Designing a minibinder against a 2'-5' RNA ligase family protein

The target is a 2'-5' RNA ligase family protein from Mycobacteriales.

Target sequence: MVQSVELLLDEHAEAEVRRQWAVLAAAGIASPRGPGHRPHVTVAVAREIWPRIDRALTGLDFRPLPIRLGGLLVFGARRPILVRSVVVTADLLDLQRRVHAMVEPCPGVPATMRPGAWTPHVTLARRVPPERLGPAITAVAADHDFPAVVVGIRRWDGEARQERVVVGGR

Starting binder sequence: SYTLLIGSPDDVYIFFSKDYKPAAVYEDNEDITASAKIKDKGKYYEIKLTEITKKEIKIYTHKVKK

Computed backbone of the complex, before any changes:
């Protein structure tokens, strides 16, 4: 089980991602569901993120951060994950570097979350069967290139299924 | 243009709507358009990237008028 630090989007962008989730679900393609599931950008992961990191996060000089959601990406040959890419900006990379530096001493930080090595994205669907990828992409490809604003940062505990907004809004 | 950071060691597929035709692909400022295998799949464009490791990928598109 893992814990994460995740960027939260403005209400309009969150609604757009949820609309894309619904379109995929209507096409028979599983999307994130359940309590606490929100569109987000993961910026740090560890097996355990120590509670004192929450206080460190409140010390960030956080301001709402404009981002863009771009084309689709597909990873994972055996268990394909369909995601919406987040266009890179210096401000986004700097935010991720600062958060990563706080989380880095925690146990179980994956190499794929290191600055320069991560892939900024918003997940649309997990475990998409390979034969369903074409229909899935067709369903949401036209919804590409839309603006969003990062308005907050949450802690997510995947085992406890608990969130805590630690900076900014929801 | 779209600047992406790709951290996956696996092949990555990138898809664009028909409104944004990919014209050029750069890997860390090197033009890789010829090897990026840009395909018109009818409903969307597909870009296949192989052997990418922790690279900035910049994709230039032409916005297609409807």
């Amino acid at each position: 089980m893992v814990q994460s630090v995740e960027l939260l989007l403005d209400e309009h962008a969150e609604a757009e991602v949820r609309r894309q989730w619904a379109v995929l679900a209507a096409a028979g393609i599983a999307s994130p569901r359940g309590p606490g599931h929100r569109p987000h950008v993961t910026v740090a992961v560890a097996r355990e993120i120590w509670p004192r990191i929450d206080r460190a996060l409140t010390g960030l000089d956080f301001r709402p951060l404009p981002i863009r959601l771009g084309g689709l990406l597909v990873f994972g040959a055996r268990r394909p994950i369909l995601v919406r890419s987040v266009v890179v900006t210096a401000d986004l990379l700097d935010l991720q570097r600062r958060v990563h530096a706080m989380v880095e001493p925690c146990p179980g930080v994956p190499a794929t979350m290191r600055p320069g090595a991560w892939t900024p994205h918003v997940t649309l669907a997990r475990r998409v069967p390979p034969e369903r990828l074409g229909p899935a992409i067709t369903a949401v490809a036209a919804d590409h290139d839309f603006p969003a604003v990062v308005v907050g940062i949450r802690r997510w505990d995947g085992e406890a299924r608990q969130e805590r907004v630690v900076v900014g809004g929801r | 243009s779209y600047t992406l950071l790709i951290g996956s060691p696996d092949d990555v597929y990138i898809f664009f709507s028909k409104d944004y035709k990919p014209a050029a692909v750069y890997e860390d400022n090197e033009d890789i358009t010829a090897s990026a295998k840009i395909k018109d799949k009818g409903k969307y464009y597909e870009i296949k990237l192989t052997e990418i490791t922790k690279k900035e990928i910049k994709i230039y598109t032409h916005k297609v008028k409807k």

Every structure and binding effect described here is a computational prediction, not a measurement.

Trial 1. I6Y+I14L+Y20K changes the binder's Ile6 and Ile14, which rest on target Leu73, and Tyr20, which lies against target His144 and hydrogen bonds to Asp145. Computed binding goes down sharply, leaving the starting design as the current lead. The variant has no reliable pose, so its contacts cannot explain the loss.

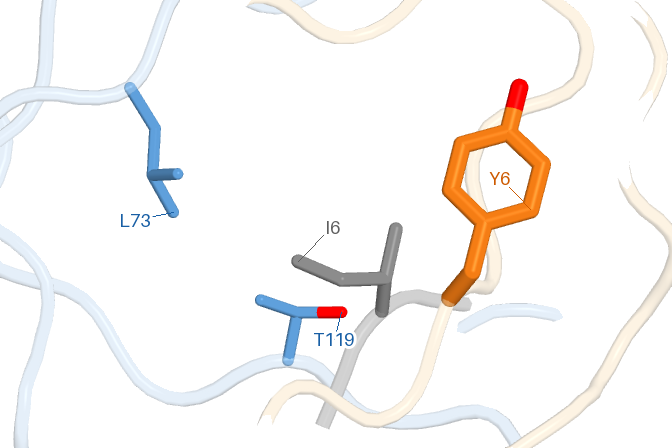
I6Y near target Leu73 and Thr119, with the old side chain gray, the new one orange and target residues blue. The close-ups each come from a single predicted structure, whose polar contacts are dashed; the text goes by what most predictions agree on, which may be fewer bonds.

Trial 2. In L4F+L5K+K54V, the outgoing binder residues are Leu4 on target Ser85, Leu5 on target Gly116 and Trp118, and Lys54 on target Ala117. The set is predicted to be very damaging. No dependable complex emerges, though a charge beside the target's tryptophan is one possible cost.

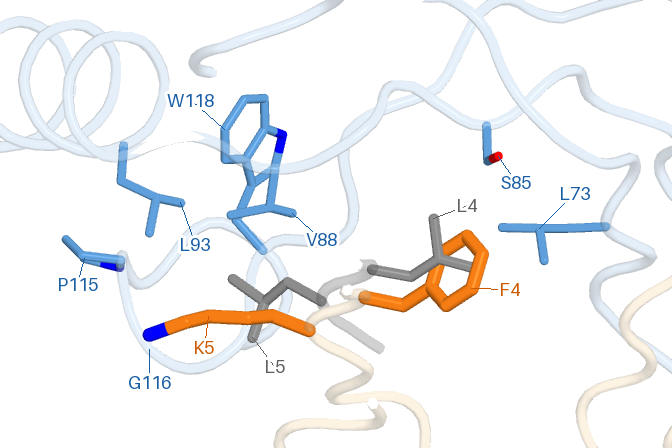
L5K and L4F with target Ser85, Gly116 and Trp118.

Trial 3. Y2E+Y13F+Y44R+K54E replaces binder Tyr2, which contacts target Gly70 and Val87 and hydrogen bonds to Asp145. Binder Tyr13 pairs its backbone with target Val74, Tyr44 covers target Ile137 and Thr138, and Lys54 meets target Ala117. Computed binding goes far down, and the binder cannot be placed with confidence. Trading aromatic rings for charges near nonpolar surface may contribute.

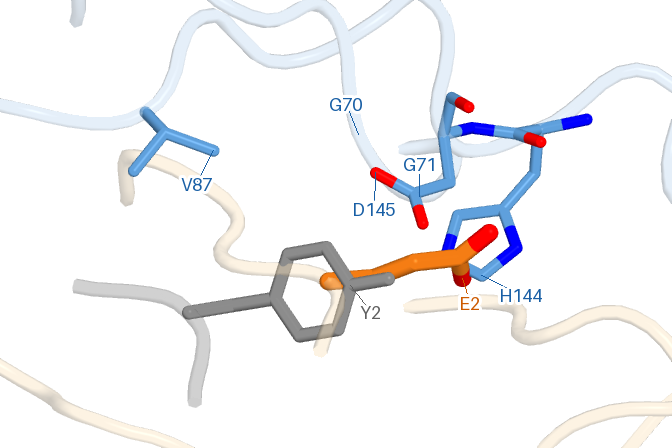
Y2E overlaid on the earlier pose, near target Gly70, Val87 and Asp145.

Trial 4. L4K+F15L+Y20L+K43Y alters binder Phe15, a second-strand residue that pairs its backbone with target Leu72 and nestles against Leu72, Val74 and Ile137. Binder Leu4, Tyr20 and Lys43 touch target Ser85, the His144/Asp145 pair and Thr138, respectively. The combination is predicted to be severely damaging. Leucine may fill the hydrophobic patch less well than phenylalanine, but there is no trustworthy pose to check.

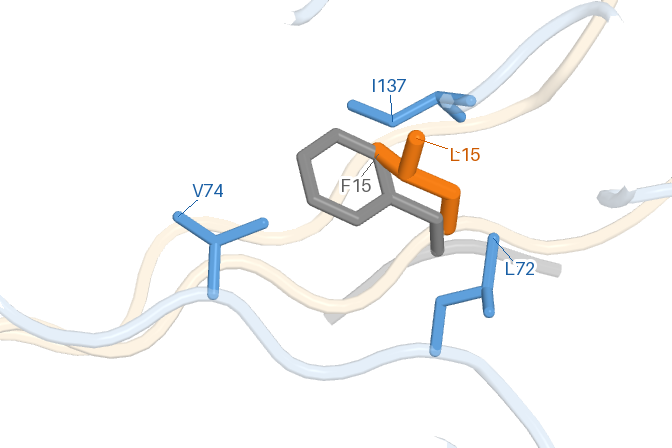
F15L overlaid on the earlier pose, with target Leu72, Val74 and Ile137.

Trial 5. L5D+V12E+Y20H swaps binder Leu5 at target Trp118, Tyr20 at target His144 and Asp145, and Val12, which grazes target Leu73, Val74 and Phe75. Computed binding goes down steeply. The binder's placement is uncertain, but carboxylates would plausibly be costly to strip of water beside such nonpolar residues.

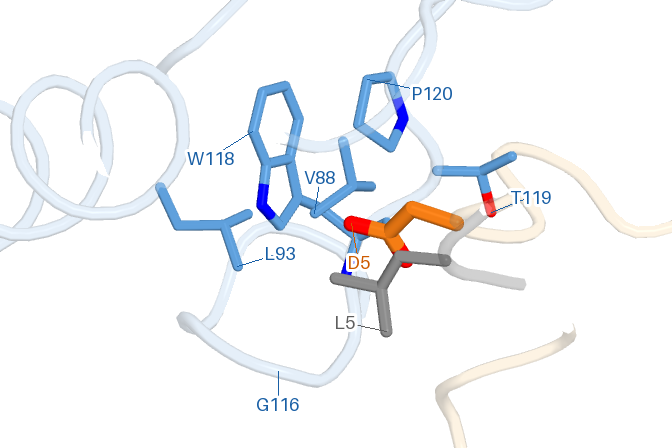
L5D overlaid on the earlier pose, near target Gly116 and Trp118.

Trial 6. L5Q+I6L+S8D+I14V changes binder Leu5 at target Gly116 and Trp118, both isoleucines on target Leu73, and Ser8, which skims target Phe75 and Thr119. It is predicted to be tolerated, with binding about level, and is not carried forward. Binder Gln5 keeps the leucine's neighbors and hydrogen bonds to the backbone of target Trp118, while its own backbone bonds to target Thr119. Binder Val14 still reaches target Leu73, but Leu6 does not. Hydrogen bonds to target Val74 and Asp145 also disappear, so gains and losses may cancel.

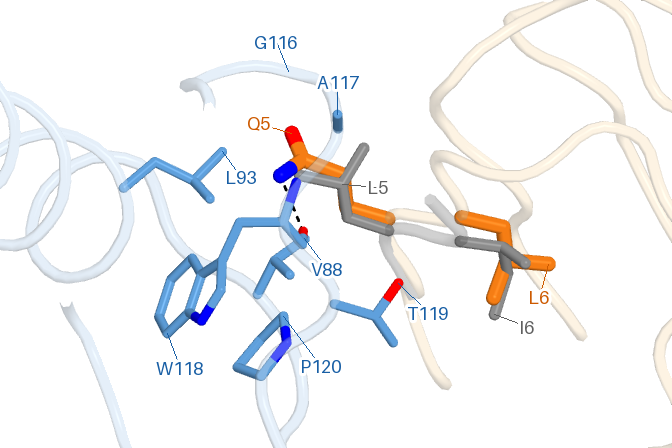
L5Q and I6L with target Gly116, Trp118 and Thr119.

Trial 7. S8D+V12R+Y20Q replaces binder Ser8 and Val12, both lightly touching target Phe75, and Tyr20 at target His144 and Asp145. The prediction is that this is highly damaging. Binder Asp8 and Arg12 find no lasting partner, and Gln20 keeps target His144 but loses Asp145. Contacts form elsewhere, including binder Asp11 on target Phe75, while others at target Leu73, Val74 and Ala117 vanish. Trial 6 tolerated similar losses, so the contacts do not explain the size of the drop.

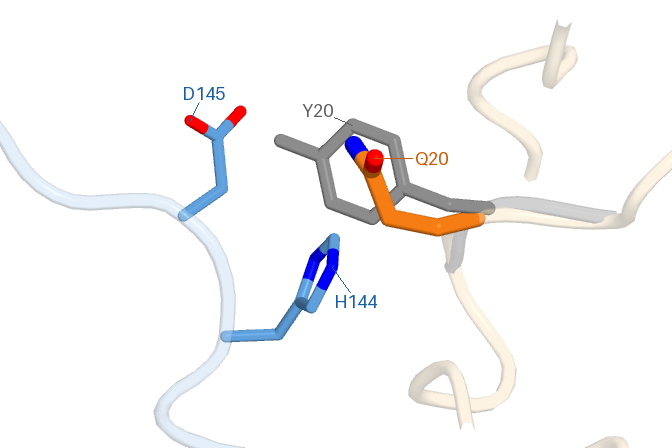
Y20Q beside target His144 and Asp145.

Trial 8. I6F+I14L+S17D+Y20K alters the binder's isoleucines on target Leu73, loop residue Ser17 on target Ala142, and Tyr20 on target His144 and Asp145. Computed binding goes down a long way, with no credible pose. I14L and Y20K also appeared in trial 1, making them suspects, although neither is tested alone.

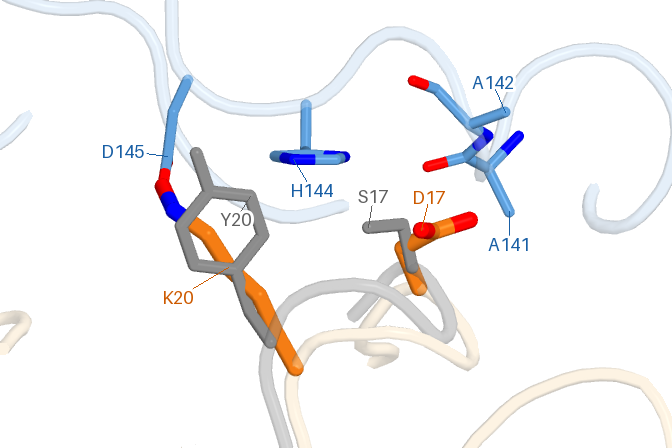
S17D and Y20K with target Ala141, Ala142, His144 and Asp145.

Trial 9. L4F+F15M+Y44R+K54V removes binder Phe15 and Tyr44 from around target Ile137, along with Leu4 at target Ser85 and Lys54 at target Ala117. These substitutions are predicted to be strongly damaging. The model settles on no clear complex, perhaps because that target helix loses its aromatic cover.

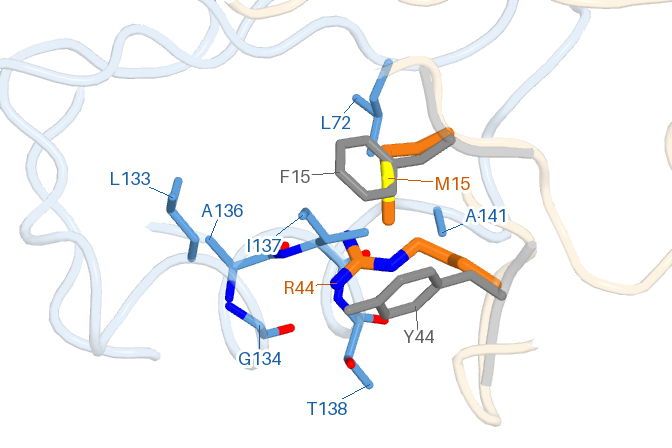
F15M and Y44R overlaid on the earlier pose, near target Leu72, Ile137 and Thr138.

Trial 10. Y2R+T3I+V12F+S17F changes binder Tyr2 at target Val87 and Asp145, and Thr3, whose backbone pairs with target Val88. It also enlarges binder Val12 near target Phe75 and Ser17 on target Ala142. Computed binding goes down heavily. Crowding by the new rings is conceivable, but the pose is too uncertain to tell.

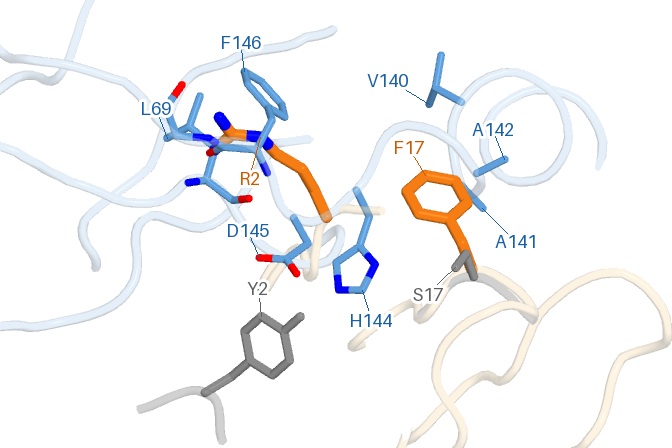
Y2R and S17F overlaid on the earlier pose, near target Ala142, His144 and Asp145.

Trial 11. With Y2K+L4R+Y13Q+Y44A, the binder gives up Tyr2 at target Val87 and Asp145, Leu4 at target Ser85, Tyr13 at target Val74 and Tyr44 at target Ile137 and Thr138. This is predicted to be very damaging, and no reliable pose remains. Any attraction between binder Lys2 and target Asp145 apparently cannot offset the lost nonpolar surface.

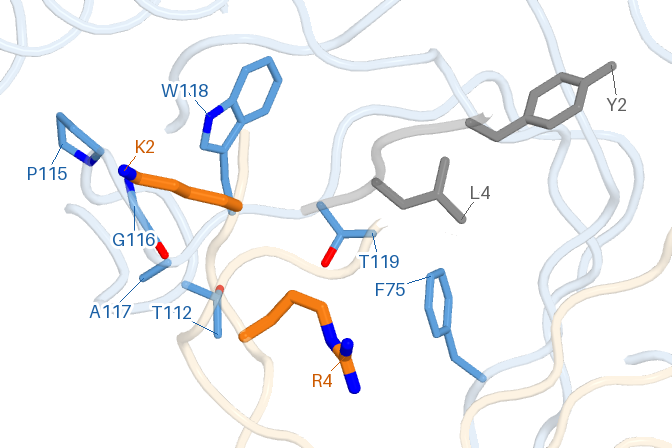
L4R and Y2K overlaid on the earlier pose, with target Phe75, Gly116 and Trp118.

Trial 12. L5Q+P9Y+Y20E changes binder Leu5 at target Gly116 and Trp118, Tyr20 at target His144 and Asp145, and Pro9, a loop residue with no stable contact. Computed binding goes up, and this variant becomes the current lead. Binder Gln5 again hydrogen bonds to the backbone of target Trp118, Tyr9 reaches target Phe75, and Glu20 hydrogen bonds to target His144. Binder Ser17 gains target Ala141, while Ile6 leaves target Leu73 and Tyr44 leaves target Thr138. An amide suits an available backbone group and a carboxylate suits histidine, so these polar matches may help, though no single substitution can be credited.

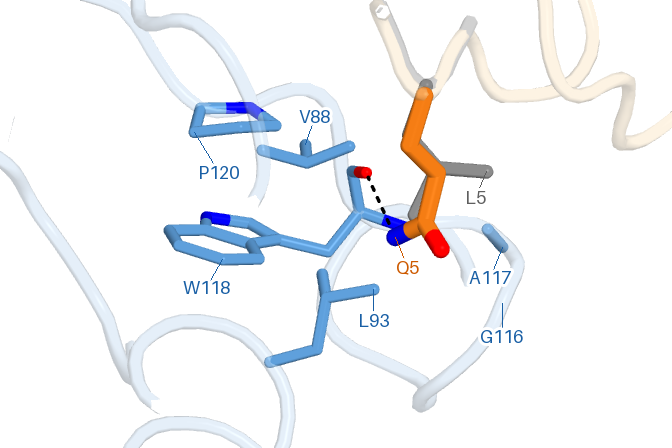
L5Q with target Gly116, Ala117 and Trp118.

Trial 13. K18P+D19N+K55P+E56M replaces binder loop residues Lys18, Asp19 and Lys55 and strand residue Glu56, none in steady contact with the target. The set is predicted to be advantageous and is carried into the current lead. Binder Pro18 sits on target Ala142, Pro55 and Met56 brush target Gly116 and Val88, respectively, and Asn19 stays free. Binder Ser17 gains backbone hydrogen bonds to target Ala141 and His144, and Tyr2 also bonds to that histidine. Binder Tyr9 loses target Phe75, and Tyr13 its pairing with target Val74. Proline restricts backbone motion, so Pro18 may hold its loop in a useful shape, but its effect is not isolated.

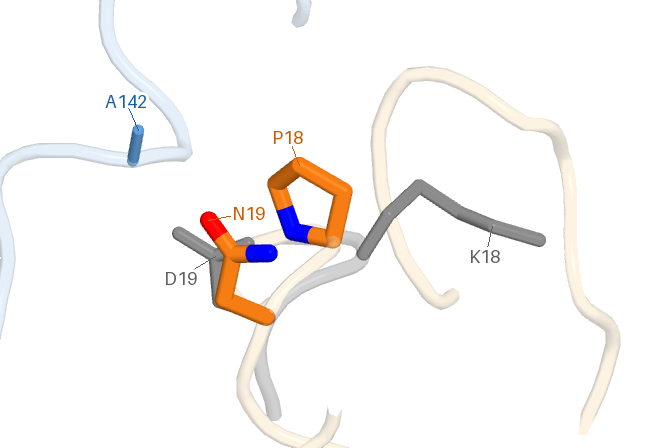
K18P and D19N near target Ala142.

Trial 14. Y2H+T3V+I6K+E20D changes binder Tyr2, which now contacts target Arg68, Gly70 and Val87 and hydrogen bonds to His144 and Asp145. Binder Thr3 pairs with target Val88, Ile6 grazes target Thr119, and Glu20 lies on target His144 near the like charge of Asp145. Computed binding goes down, so the current lead stays. Binder Val3 keeps the backbone pairing, Lys6 remains marginal, and Asp20 hydrogen bonds to target His144. Binder His2 retains only a contact with target Asp145, suggesting that the smaller ring cannot span the site.

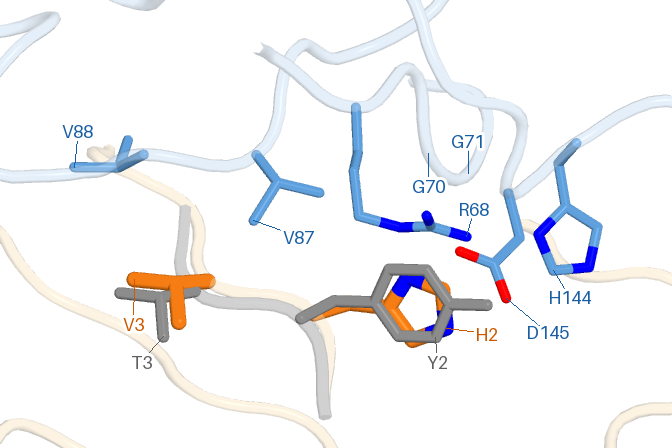
Y2H and T3V with target Arg68, Val87, Val88 and Asp145.

Trial 15. T3M+L4F+I14V+F15I replaces binder Thr3 at target Val88, Leu4 at target Ser85, Ile14 at target Leu73 and Phe15 at target Leu72, Val74 and Ile137. Against the current lead, it is predicted to be severely damaging. Binder Met3 and Val14 preserve their contacts, and Phe4 adds target Leu73. Binder Ile15 keeps its backbone pairing but loses target Val74, which binder Tyr13 picks up. Hydrogen bonds from binder Tyr2 to target His144 and from Ser17 to target Ala141 also go. Poorer filling of the hydrophobic patch may shift the binder.

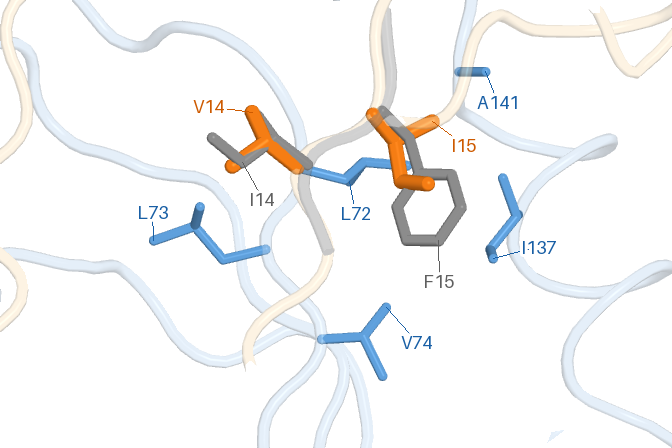
F15I and I14V with target Leu72, Leu73, Val74 and Ile137.

Trial 16. Y2F+I14V+F15R+Y44H alters binder Tyr2, bonded to target His144 and Asp145, Ile14 on target Leu73, and Phe15 and Tyr44 on target Ile137. Computed binding goes down sharply, and no convincing pose is found. Likely costs include losing the Tyr2 hydroxyl and putting arginine into a hydrophobic patch.

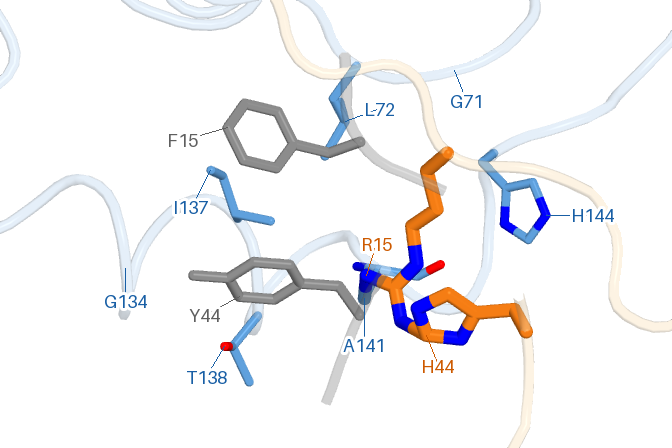
F15R and Y44H with target Leu72, Ile137 and Thr138.

The best design comes from trial 13 and carries L5Q+P9Y+K18P+D19N+Y20E+K55P+E56M. Its predicted binding is far better than that of the starting design, and its interface is modelled with confidence.

Final binder sequence: SYTLQIGSYDDVYIFFSPNEKPAAVYEDNEDITASAKIKDKGKYYEIKLTEITKPMIKIYTHKVKK

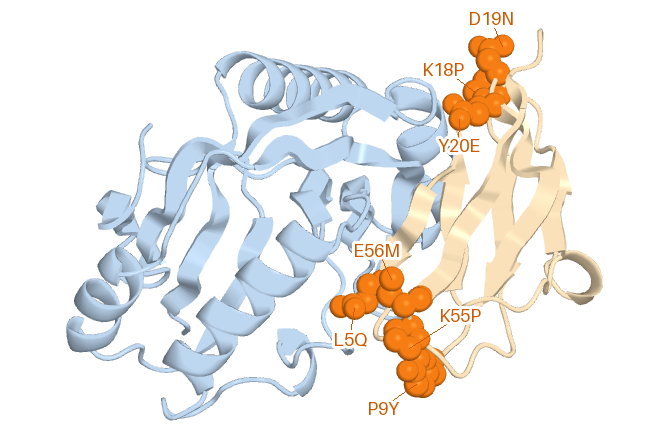
The final complex, with the target pale blue, the binder pale orange and side chains that differ from the start as orange spheres.

The predictions favor a binder whose strands pair with the target backbone, through binder Thr3 at target Val88 and Phe15 at target Leu72. Around these they favor nonpolar packing: binder Phe15 against target Leu72, Val74 and Ile137, Tyr44 on target Ile137, Ile14 on target Leu73 and Leu4 on target Ser85. The preferred polar partners are binder Tyr2 for target His144 and Asp145, a neutral Gln5 for the backbone of target Trp118, and Glu20 beside target His144. A small Ser17 followed by Pro18 appears to suit the target loop from Ala141 to His144.

The predictions disfavor sets that replace the aromatic residues at binder positions 2, 15 or 44, put a charge at 4, 5 or 12, or enlarge Leu4. Because substitutions always came in groups, these preferences are inferences about individual positions. On that evidence, the predictions favor keeping the aromatic anchors while refining the polar contacts and loops around them.